The surface this antibody Fv covers is a patch of strands and adjoining loops, where hydrophobic side chains lie among polar and charged ones. It belongs to an RNA-binding protein from Euryarchaeota, and the sequence shown may be just one domain of it.

Target: MYIGRSMHIIGNCMIVKCKNIKPEYLGRTVFDEKKRKVGKIIDIFGNVNSPYAKILIGKNKNIILKKDIFLR

Starting design: VH: DVQLQESGPSLVKPSQTLSLTCSVTGDSRRLWGVSWIRKFPGNRLEYMGYVDDLQGDYYNPSLKSRISITRDTSKNQYYLDLNSVTTEDTATYYCANFAGHYWGQGTLVTVSA VL: DIVLTQSPATLSVTPGNSVSLSCRASQSVDGLLHWYQQKSHESPRLLIKAVNSRASGIPSRFSGSGSGTDFTLSINSVETEDFGMYFCQQFLGQPLTFGGGTKLEIK

Modelled complex:
């Protein structure tokens, strides 16, 4: 299920501009388009027209910006 | 619900190491890691660094080599060590969850001869 | 480091009136800016996430806005419990940085 597109990598976090995000997704694991684990949703913010998610990626530095992000 | 509590000495002498503990109680499943922030006299806030629950860490370059942030998951505790302190390290020290929603009450540490 | 400049340093207001607090960033922070409140002898409290998203339990009299490098926290009809310090904080660049704060005090 498509969540949105990665915009920023800030240390151990990635910011995703979302098209499909709900508060109940907090804590869930997200994946890239090749089904590789990216990290966990730890915060959701912004308005209903432009929501964002903060993804904890830890030491996973293989994440590349402008990637599509999915829930399994 | 989660609670954070800082503990450690309130007075430290110059050149010593300041060591603080952040103890976590309650539902820690949404903590994701701990950041340390300090507030100087005069209300200036400084982000010191973090350790996260995926083994990532970060230290503010202004504190490089002097700072260490670690955790003990078996005790649900996070630690701050700041070496070689001076009077300019006098501040109130806070621990906070990684997203910034939960903060400890803070602990004032005075560095004085 | 990304510098956040808050103005005014002190803002005196009579309860019931409305105020706006300014935060200016030294470079664009792409909407990754929080507002915190800190009352005397308390820890900071997250008020507004990412410019305009109120944190859980924050009254609707608090709102945020901004564009480019300029951001505003608005308090509509200030209440006596609102007096204290207000800080903006950016989370785009490391190190994360805070503004110098605005003290909101009774007139």
């Amino acid at each position: 299920m498509y969540i949105g597109r990665s915009m920023h990598i800030i240390g151990n976090c990635m910011i995703v501009k979302c098209k499909n995000i709900k508060p109940e997704y907090l804590g869930r694991t997200v994946f890239d388009e090749k089904k590789r684990k990216v990290g966990k949703i730890i915060d959701i913010f912004g308005n209903v027209n432009s929501p964002y998610a903060k993804i904890l990626i830890g030491k996973n530095k293989n994440i590349i910006l402008k990637k599509d992000i999915f829930l399994r | 619900d989660v609670q954070l509590q800082e503990s450690g000495p309130s007075l430290v002498k110059p050149s010593q190491t300041l060591s603080l503990t952040c103890s976590v109680t309650g539902d820690s499943r949404r903590l994701w890691g701990v950041s340390w922030i300090r507030k100087f006299p005069g209300n200036r806030l400084e982000y010191m660094g973090y350790v996260d629950d995926l083994q990532g860490d970060y230290y503010n370059p202004s504190l490089k080599s002097r700072i260490s942030i670690t955790r003990d998951t078996s005790k649900n505790q996070y630690y701050l060590d700041l070496n070689s302190v001076t009077t300019e390290d006098t501040a109130t020290y806070y621990c906070a969850n990684f997203a910034g929603h939960y903060w400890g009450q803070g602990t004032l540490v005075t560095v004085s001869a | 480091d990304i510098v956040l400049t808050q103005s005014p340093a002190t803002l005196s207001v009579t309860p019931g009136n409305s105020v706006s607090l300014s935060c200016r960033a030294s470079q664009s922070v792409d909407g990754l800016l929080h507002w915190y409140q800190q009352k005397s002898h308390e820890s900071p409290r997250l008020l507004i996430k990412a410019v305009n998203s109120r944190a859980s339990g924050i009254p609707s009299r608090f709102s945020g806005s901004g564009s480019g490098t300029d951001f505003t926290l608005s308090i509509n009809s200030v209440e006596t419990e609102d007096f204290g310090m207000y800080f903006c904080q950016q989370f785009l660049g490391q190190p994360l940085t805070f503004g110098g704060g605005t003290k909101l005090e009774i007139k």

Every structure here is a computed model, and every verdict on binding comes from a prediction about the interface, with nothing measured. Numbering is sequential along each chain. Binder residues are marked VH or VL, and all others belong to the target.

At the outset, VH lies over Asn12, Ile42 and the stretch around Leu56, while VL covers His8, Ile15 and Asp43 through Gly46. Each trial makes one swap in the reference, the best design so far, which is initially the starting design.

What happens with VL Phe91 to Ile, in CDR-L3, where the ring rests against Phe45?

Result: The variant underperforms the reference in silico and has no reliable pose. A branched aliphatic chain probably cannot reproduce the fit between two aromatic rings.

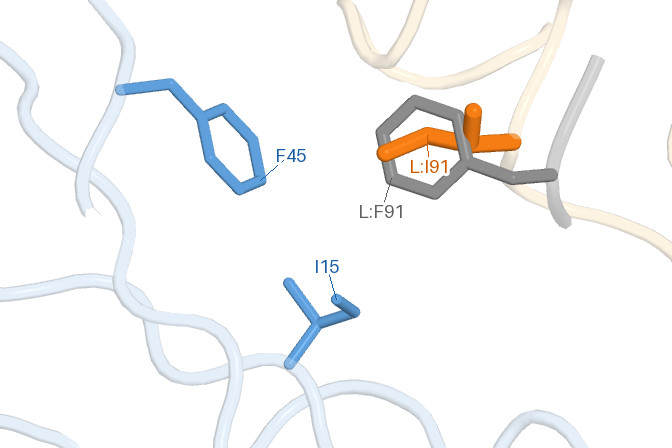
VL Phe91 to Ile near Ile15 and Phe45, with the old side chain gray, the new one orange and target residues blue. Throughout, dashed lines are the polar contacts of just the one model drawn; the text counts only contacts that most of the models share.

VL Asn52, in CDR-L2, only grazes Gly46 and Asn47. What does VL Asn52 to Tyr do?

Result: The two designs are about level in silico, so the reference stays. Tyrosine finds no lasting contact with the target, suggesting that this position is too peripheral to use a larger side chain.

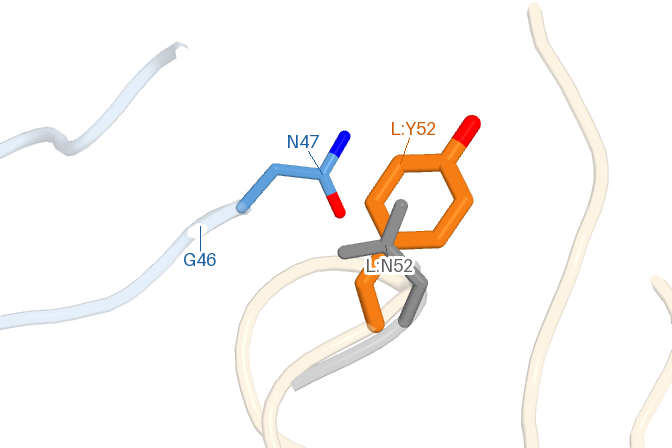
VL Asn52 to Tyr, with Gly46 and Asn47.

In CDR-H2, VH Gln55 lies against Lys59 and hydrogen-bonds to it through its own backbone. How does VH Gln55 to Asp fare?

Result: In silico it matches the reference, which is kept. The backbone bond survives, but the packing goes and no salt bridge appears. Placing an acid near a lysine does not ensure that they pair.

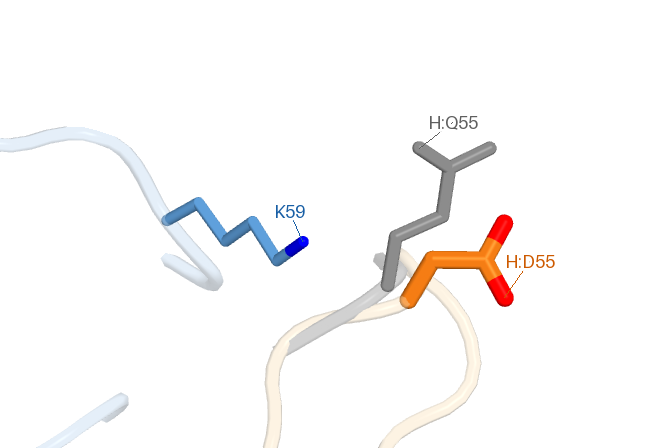
VH Gln55 to Asp, with Lys59.

VH Asp52, in the same loop, hydrogen-bonds to Asn12 and touches both it and Leu56. What comes of VH Asp52 to Thr?

Result: This swap outperforms the reference in silico by a wide margin, and the variant becomes the new reference. Threonine keeps the Leu56 contact and lets go of Asn12, as does VH Phe98. Meanwhile VH Leu54 reaches Ile57, and VL Phe91 meets Lys54. A carboxylate is costly to strip of water, so a neutral side chain with a methyl group plausibly suits the neighbourhood of Leu56 better, even at the price of a hydrogen bond.

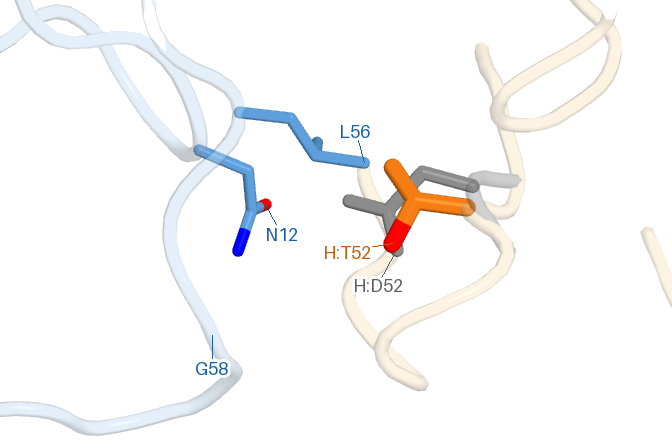
VH Asp52 to Thr, with Asn12, Leu56 and Gly58.

What about VH Trp32 to Tyr, in CDR-H1, where the indole spans Gly27, Lys40 and Ile42?

Result: Little changes in silico, and tryptophan is retained. Tyrosine sits against Ile42 and Leu56, leaving Gly27 and Lys40. Either ring seems able to cover this hydrophobic area.

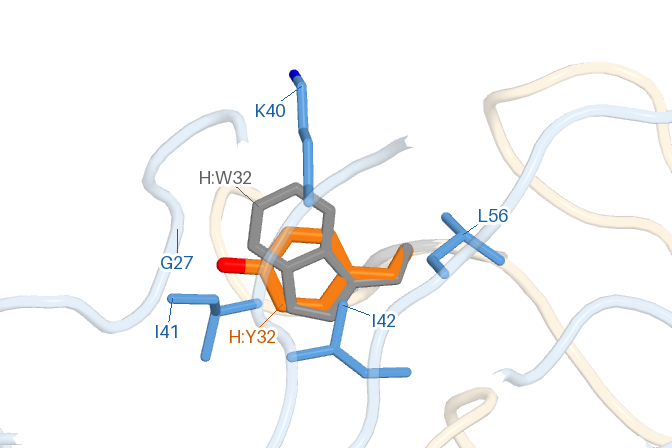
VH Trp32 to Tyr, with Gly27, Lys40, Ile41, Ile42 and Leu56.

VH Gly56, in CDR-H2, just brushes Asn12 and Lys59. Where does VH Gly56 to Leu lead?

Result: The design heavily underperforms the reference in silico. Leucine does contact Asn12, Gly58 and Lys59, and VH Arg30 gains a hydrogen bond to the Leu26 backbone, but VH Leu54 loses Ile57 and Gly58. The added bulk may displace that neighbour, or the loop may need a backbone shape that glycine adopts more easily.

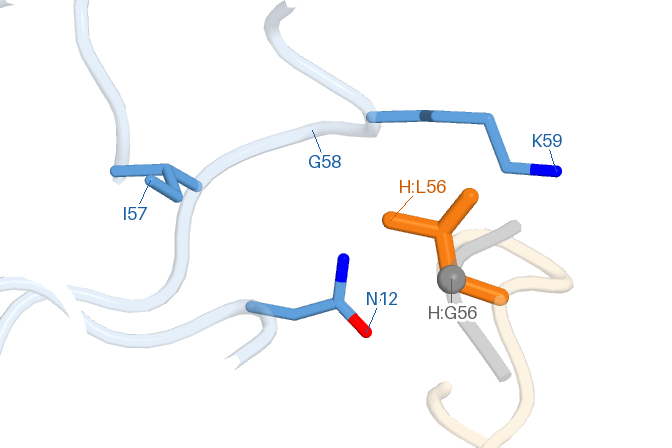
VH Gly56 to Leu, with Asn12, Ile57, Gly58 and Lys59.

VH Leu54 itself lies along Leu56, Ile57 and Gly58. What is the effect of VH Leu54 to Thr?

Result: It underperforms badly in silico, and the model cannot place the binder with confidence. Shorter and more polar, threonine probably lacks the reach and hydrophobic surface to cover this stretch.

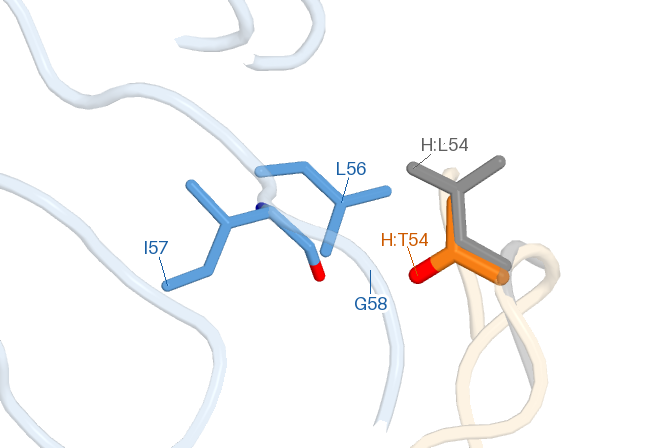
VH Leu54 to Thr, with the variant laid onto the earlier design's pose beside Leu56, Ile57 and Gly58.

Over in CDR-L1, VL Asp30 touches His8 and hydrogen-bonds to it. How does VL Asp30 to His compare?

Result: The variant roughly ties in silico and is not adopted. The new histidine makes no stable target contact. Elsewhere, the VL Leu92 backbone bonds to His8, VH His101 meets Asp43, and VH Trp32 leaves Lys40. The aspartate's bond appears replaceable.

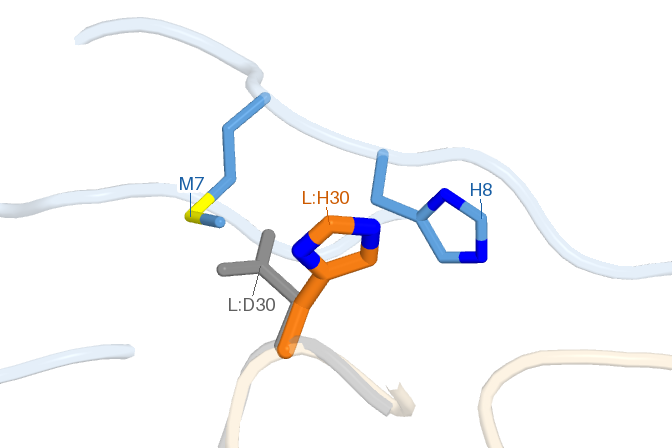
VL Asp30 to His, with Met7 and His8.

VL Leu92, in CDR-L3, also leans on His8. What follows from VL Leu92 to Val?

Result: Valine underperforms leucine in silico. It bonds to His8 through its backbone but no longer packs there, and VL Asp30 loses its hold on His8 too. Although VL Phe91 picks up Ile10, Cys13 and Ile15, those gains apparently do not make up for leucine's reach toward the histidine ring.

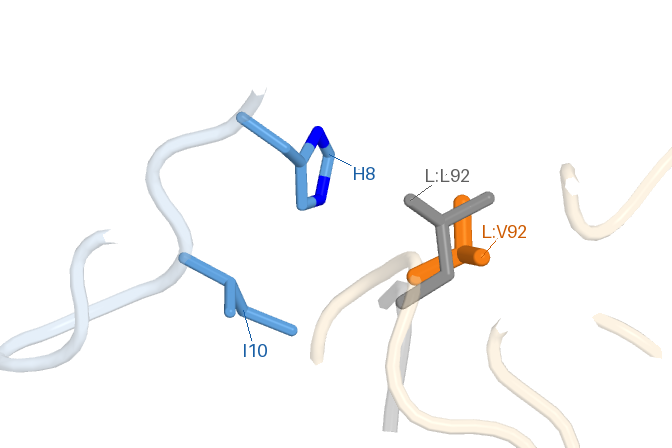
VL Leu92 to Val, with His8 and Ile10.

And VH Phe98 to Val, in CDR-H3, where the ring nestles among Cys13, Ile42 and Leu56?

Result: By a large margin, the swap underperforms in silico, leaving no dependable pose. Valine is hydrophobic too, but is likely too small to fill the space among these residues.

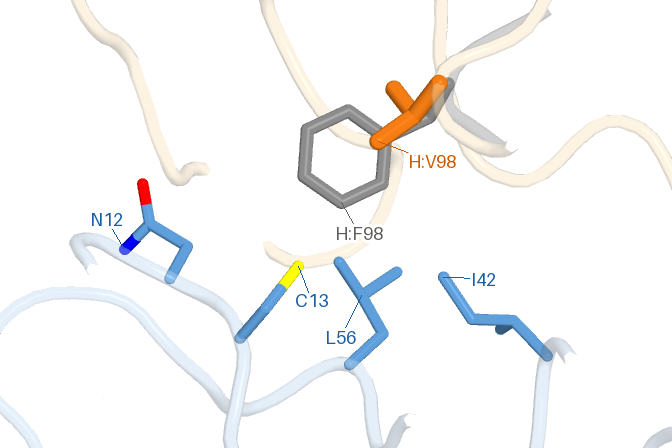
VH Phe98 to Val, with Asn12, Cys13, Ile42 and Leu56.

The reference's VH Thr52 sits against Leu56. What does VH Thr52 to Pro bring?

Result: Proline severely underperforms threonine in silico, and the binder's placement becomes uncertain. Being small and uncharged is evidently not enough here. Proline removes a backbone NH and restricts the chain, which may distort CDR-H2.

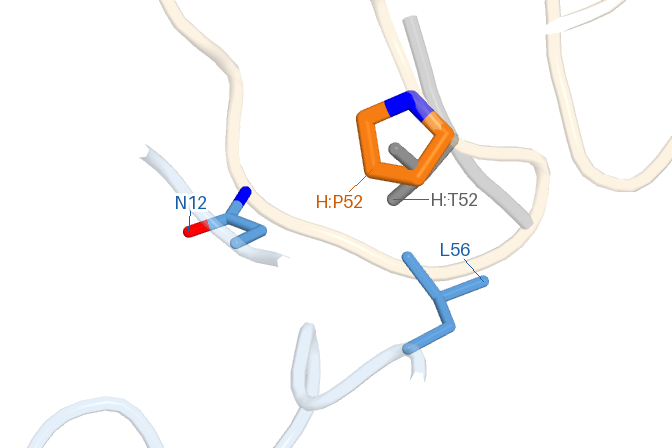
VH Thr52 to Pro, with Asn12 and Leu56.

How does VL Leu92 to Pro turn out, given the leucine's contact with His8?

Result: Against the reference it underperforms sharply in silico, with no trustworthy pose. Like valine, proline lacks leucine's reach, and it may also bend CDR-L3 out of shape.

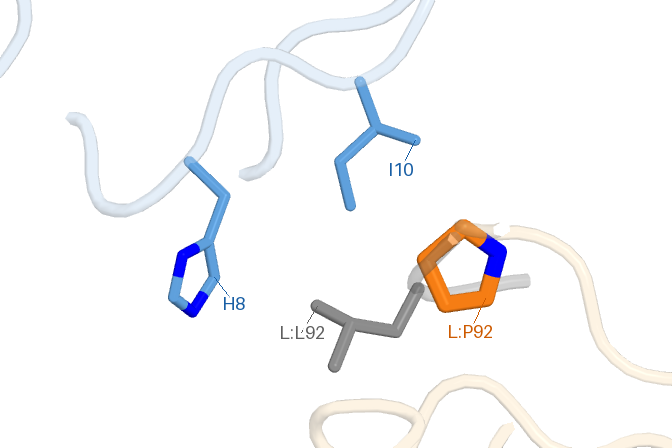
VL Leu92 to Pro, with His8 and Ile10.

Farther along CDR-L3, VL Gln94 touches Ile10. What happens with VL Gln94 to Tyr?

Result: This variant underperforms in silico. Tyrosine covers Ile10 and adds Gly11, but VL Leu32 and VL Leu92 both come off His8, and VH Leu54 comes off Ile57. The larger ring may shift the whole Fv, sacrificing better contacts for a local one.

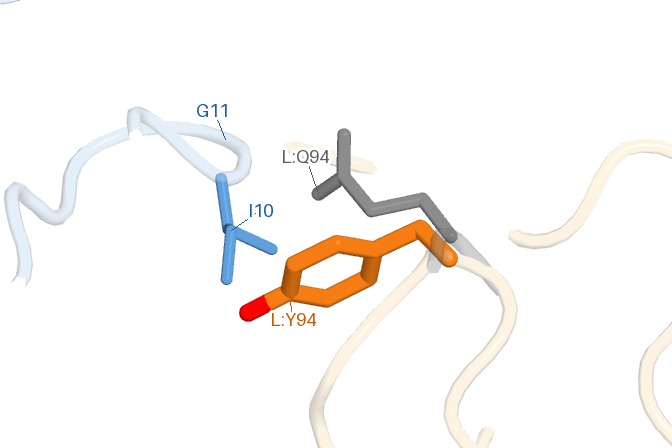
VL Gln94 to Tyr, with Ile10 and Gly11.

In CDR-L2, VL Ser53 lies against Phe45 and hydrogen-bonds to the Gly46 backbone. What of VL Ser53 to Arg?

Result: Arginine underperforms serine in silico. It preserves both interactions, and VH Gln55 gains packing on Lys59, while the framework residue VL Lys49 loses Phe45. Crowding of that lysine by another long, positive side chain is possible, but the contacts give no clear explanation.

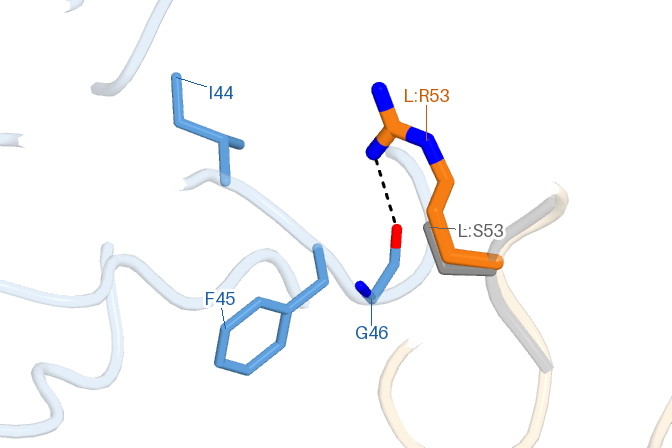
VL Ser53 to Arg, with Ile44, Phe45 and Gly46.

In the current reference, VL Phe91 rests on Lys54. How does VL Phe91 to Leu perform?

Result: It greatly underperforms in silico, and no convincing pose emerges. Together with the earlier isoleucine, this suggests that the site needs the size or flat face of a ring as well as hydrophobicity.

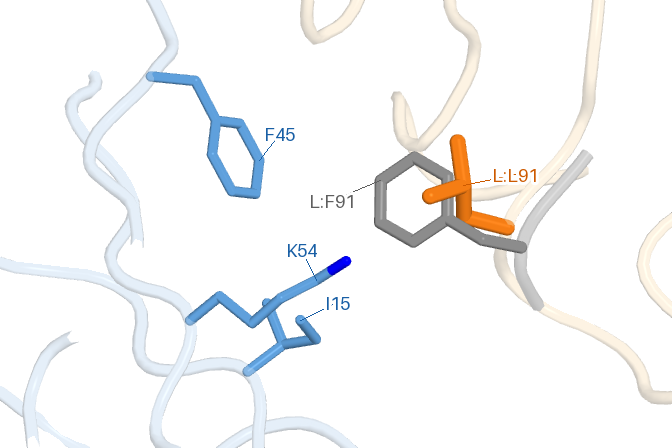
VL Phe91 to Leu, with Ile15, Phe45 and Lys54.

What does VL Asp30 to Gln do, at the position that both touches and hydrogen-bonds to His8?

Result: The design holds about even in silico, so aspartate stays. Glutamine merely skims Met7, and VH Trp32 slips from Gly27 and Lys40. As in the histidine trial, the VL Leu92 backbone bonds to His8, which may compensate.

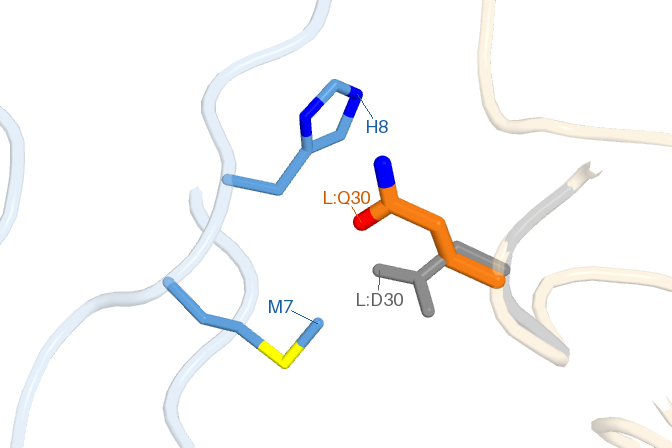
VL Asp30 to Gln, with Met7 and His8.

VH Ala99, in CDR-H3, makes only glancing contact with Ile42 and Asp43. What comes of VH Ala99 to Thr?

Result: The swap outperforms the reference in silico and is carried forward. Threonine packs against Ile42, while VH Trp32 loses Lys40 and VH His101 loses a hydrogen bond to Asp43. A slightly larger side chain probably fills a gap beside the isoleucine, outweighing those losses.

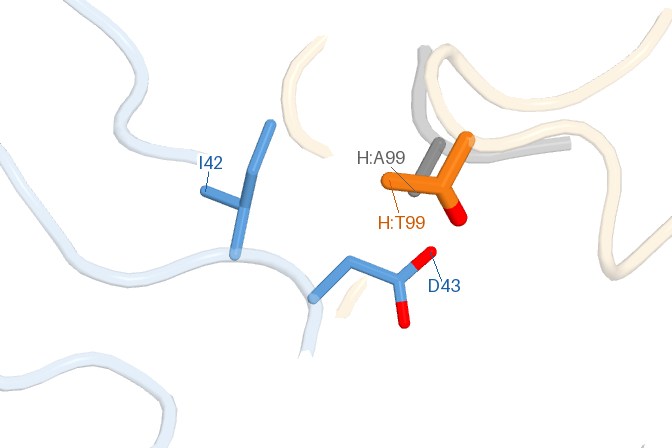
VH Ala99 to Thr, with Ile42 and Asp43.

The best design overall combines VH Asp52 to Thr with VH Ala99 to Thr. It far outperforms the starting design in silico, and its interface is predicted with confidence.

Final design: VH: DVQLQESGPSLVKPSQTLSLTCSVTGDSRRLWGVSWIRKFPGNRLEYMGYVTDLQGDYYNPSLKSRISITRDTSKNQYYLDLNSVTTEDTATYYCANFTGHYWGQGTLVTVSA VL: DIVLTQSPATLSVTPGNSVSLSCRASQSVDGLLHWYQQKSHESPRLLIKAVNSRASGIPSRFSGSGSGTDFTLSINSVETEDFGMYFCQQFLGQPLTFGGGTKLEIK

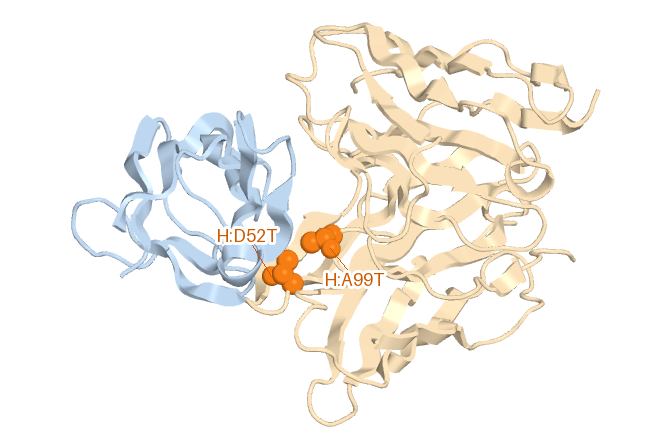
The whole final complex, with the target pale blue, the binder pale orange and side chains that differ from the start as orange spheres.

So what does this target want from a binder? The predictions favor close coverage of Cys13, Ile42 and Leu56. That means a large ring at VH Phe98, leucine's reach at VH Leu54, and small, neutral threonines at VH 52 and VH 99. Either tryptophan or tyrosine serves at VH 32. On the other side, they favor an aromatic VL Phe91 against Phe45 and Lys54, and VL Leu92 against His8.

Polar contacts matter unevenly. VH Tyr50 bonds to Asn12, and VL Lys49 forms a salt bridge with Asp43 and bonds to the Ile44 backbone, though no trial swaps either residue. VL 30, VL 52 and VH 55 tolerate the swaps tried without gaining from them.

The predictions argue against shrinking the hydrophobic anchors, keeping aspartate at VH 52, placing proline at VH 52 or VL 92, and adding bulk at VH Gly56, VL Ser53 or VL Gln94. They favor a new contact when it fills a gap and leaves the anchors seated.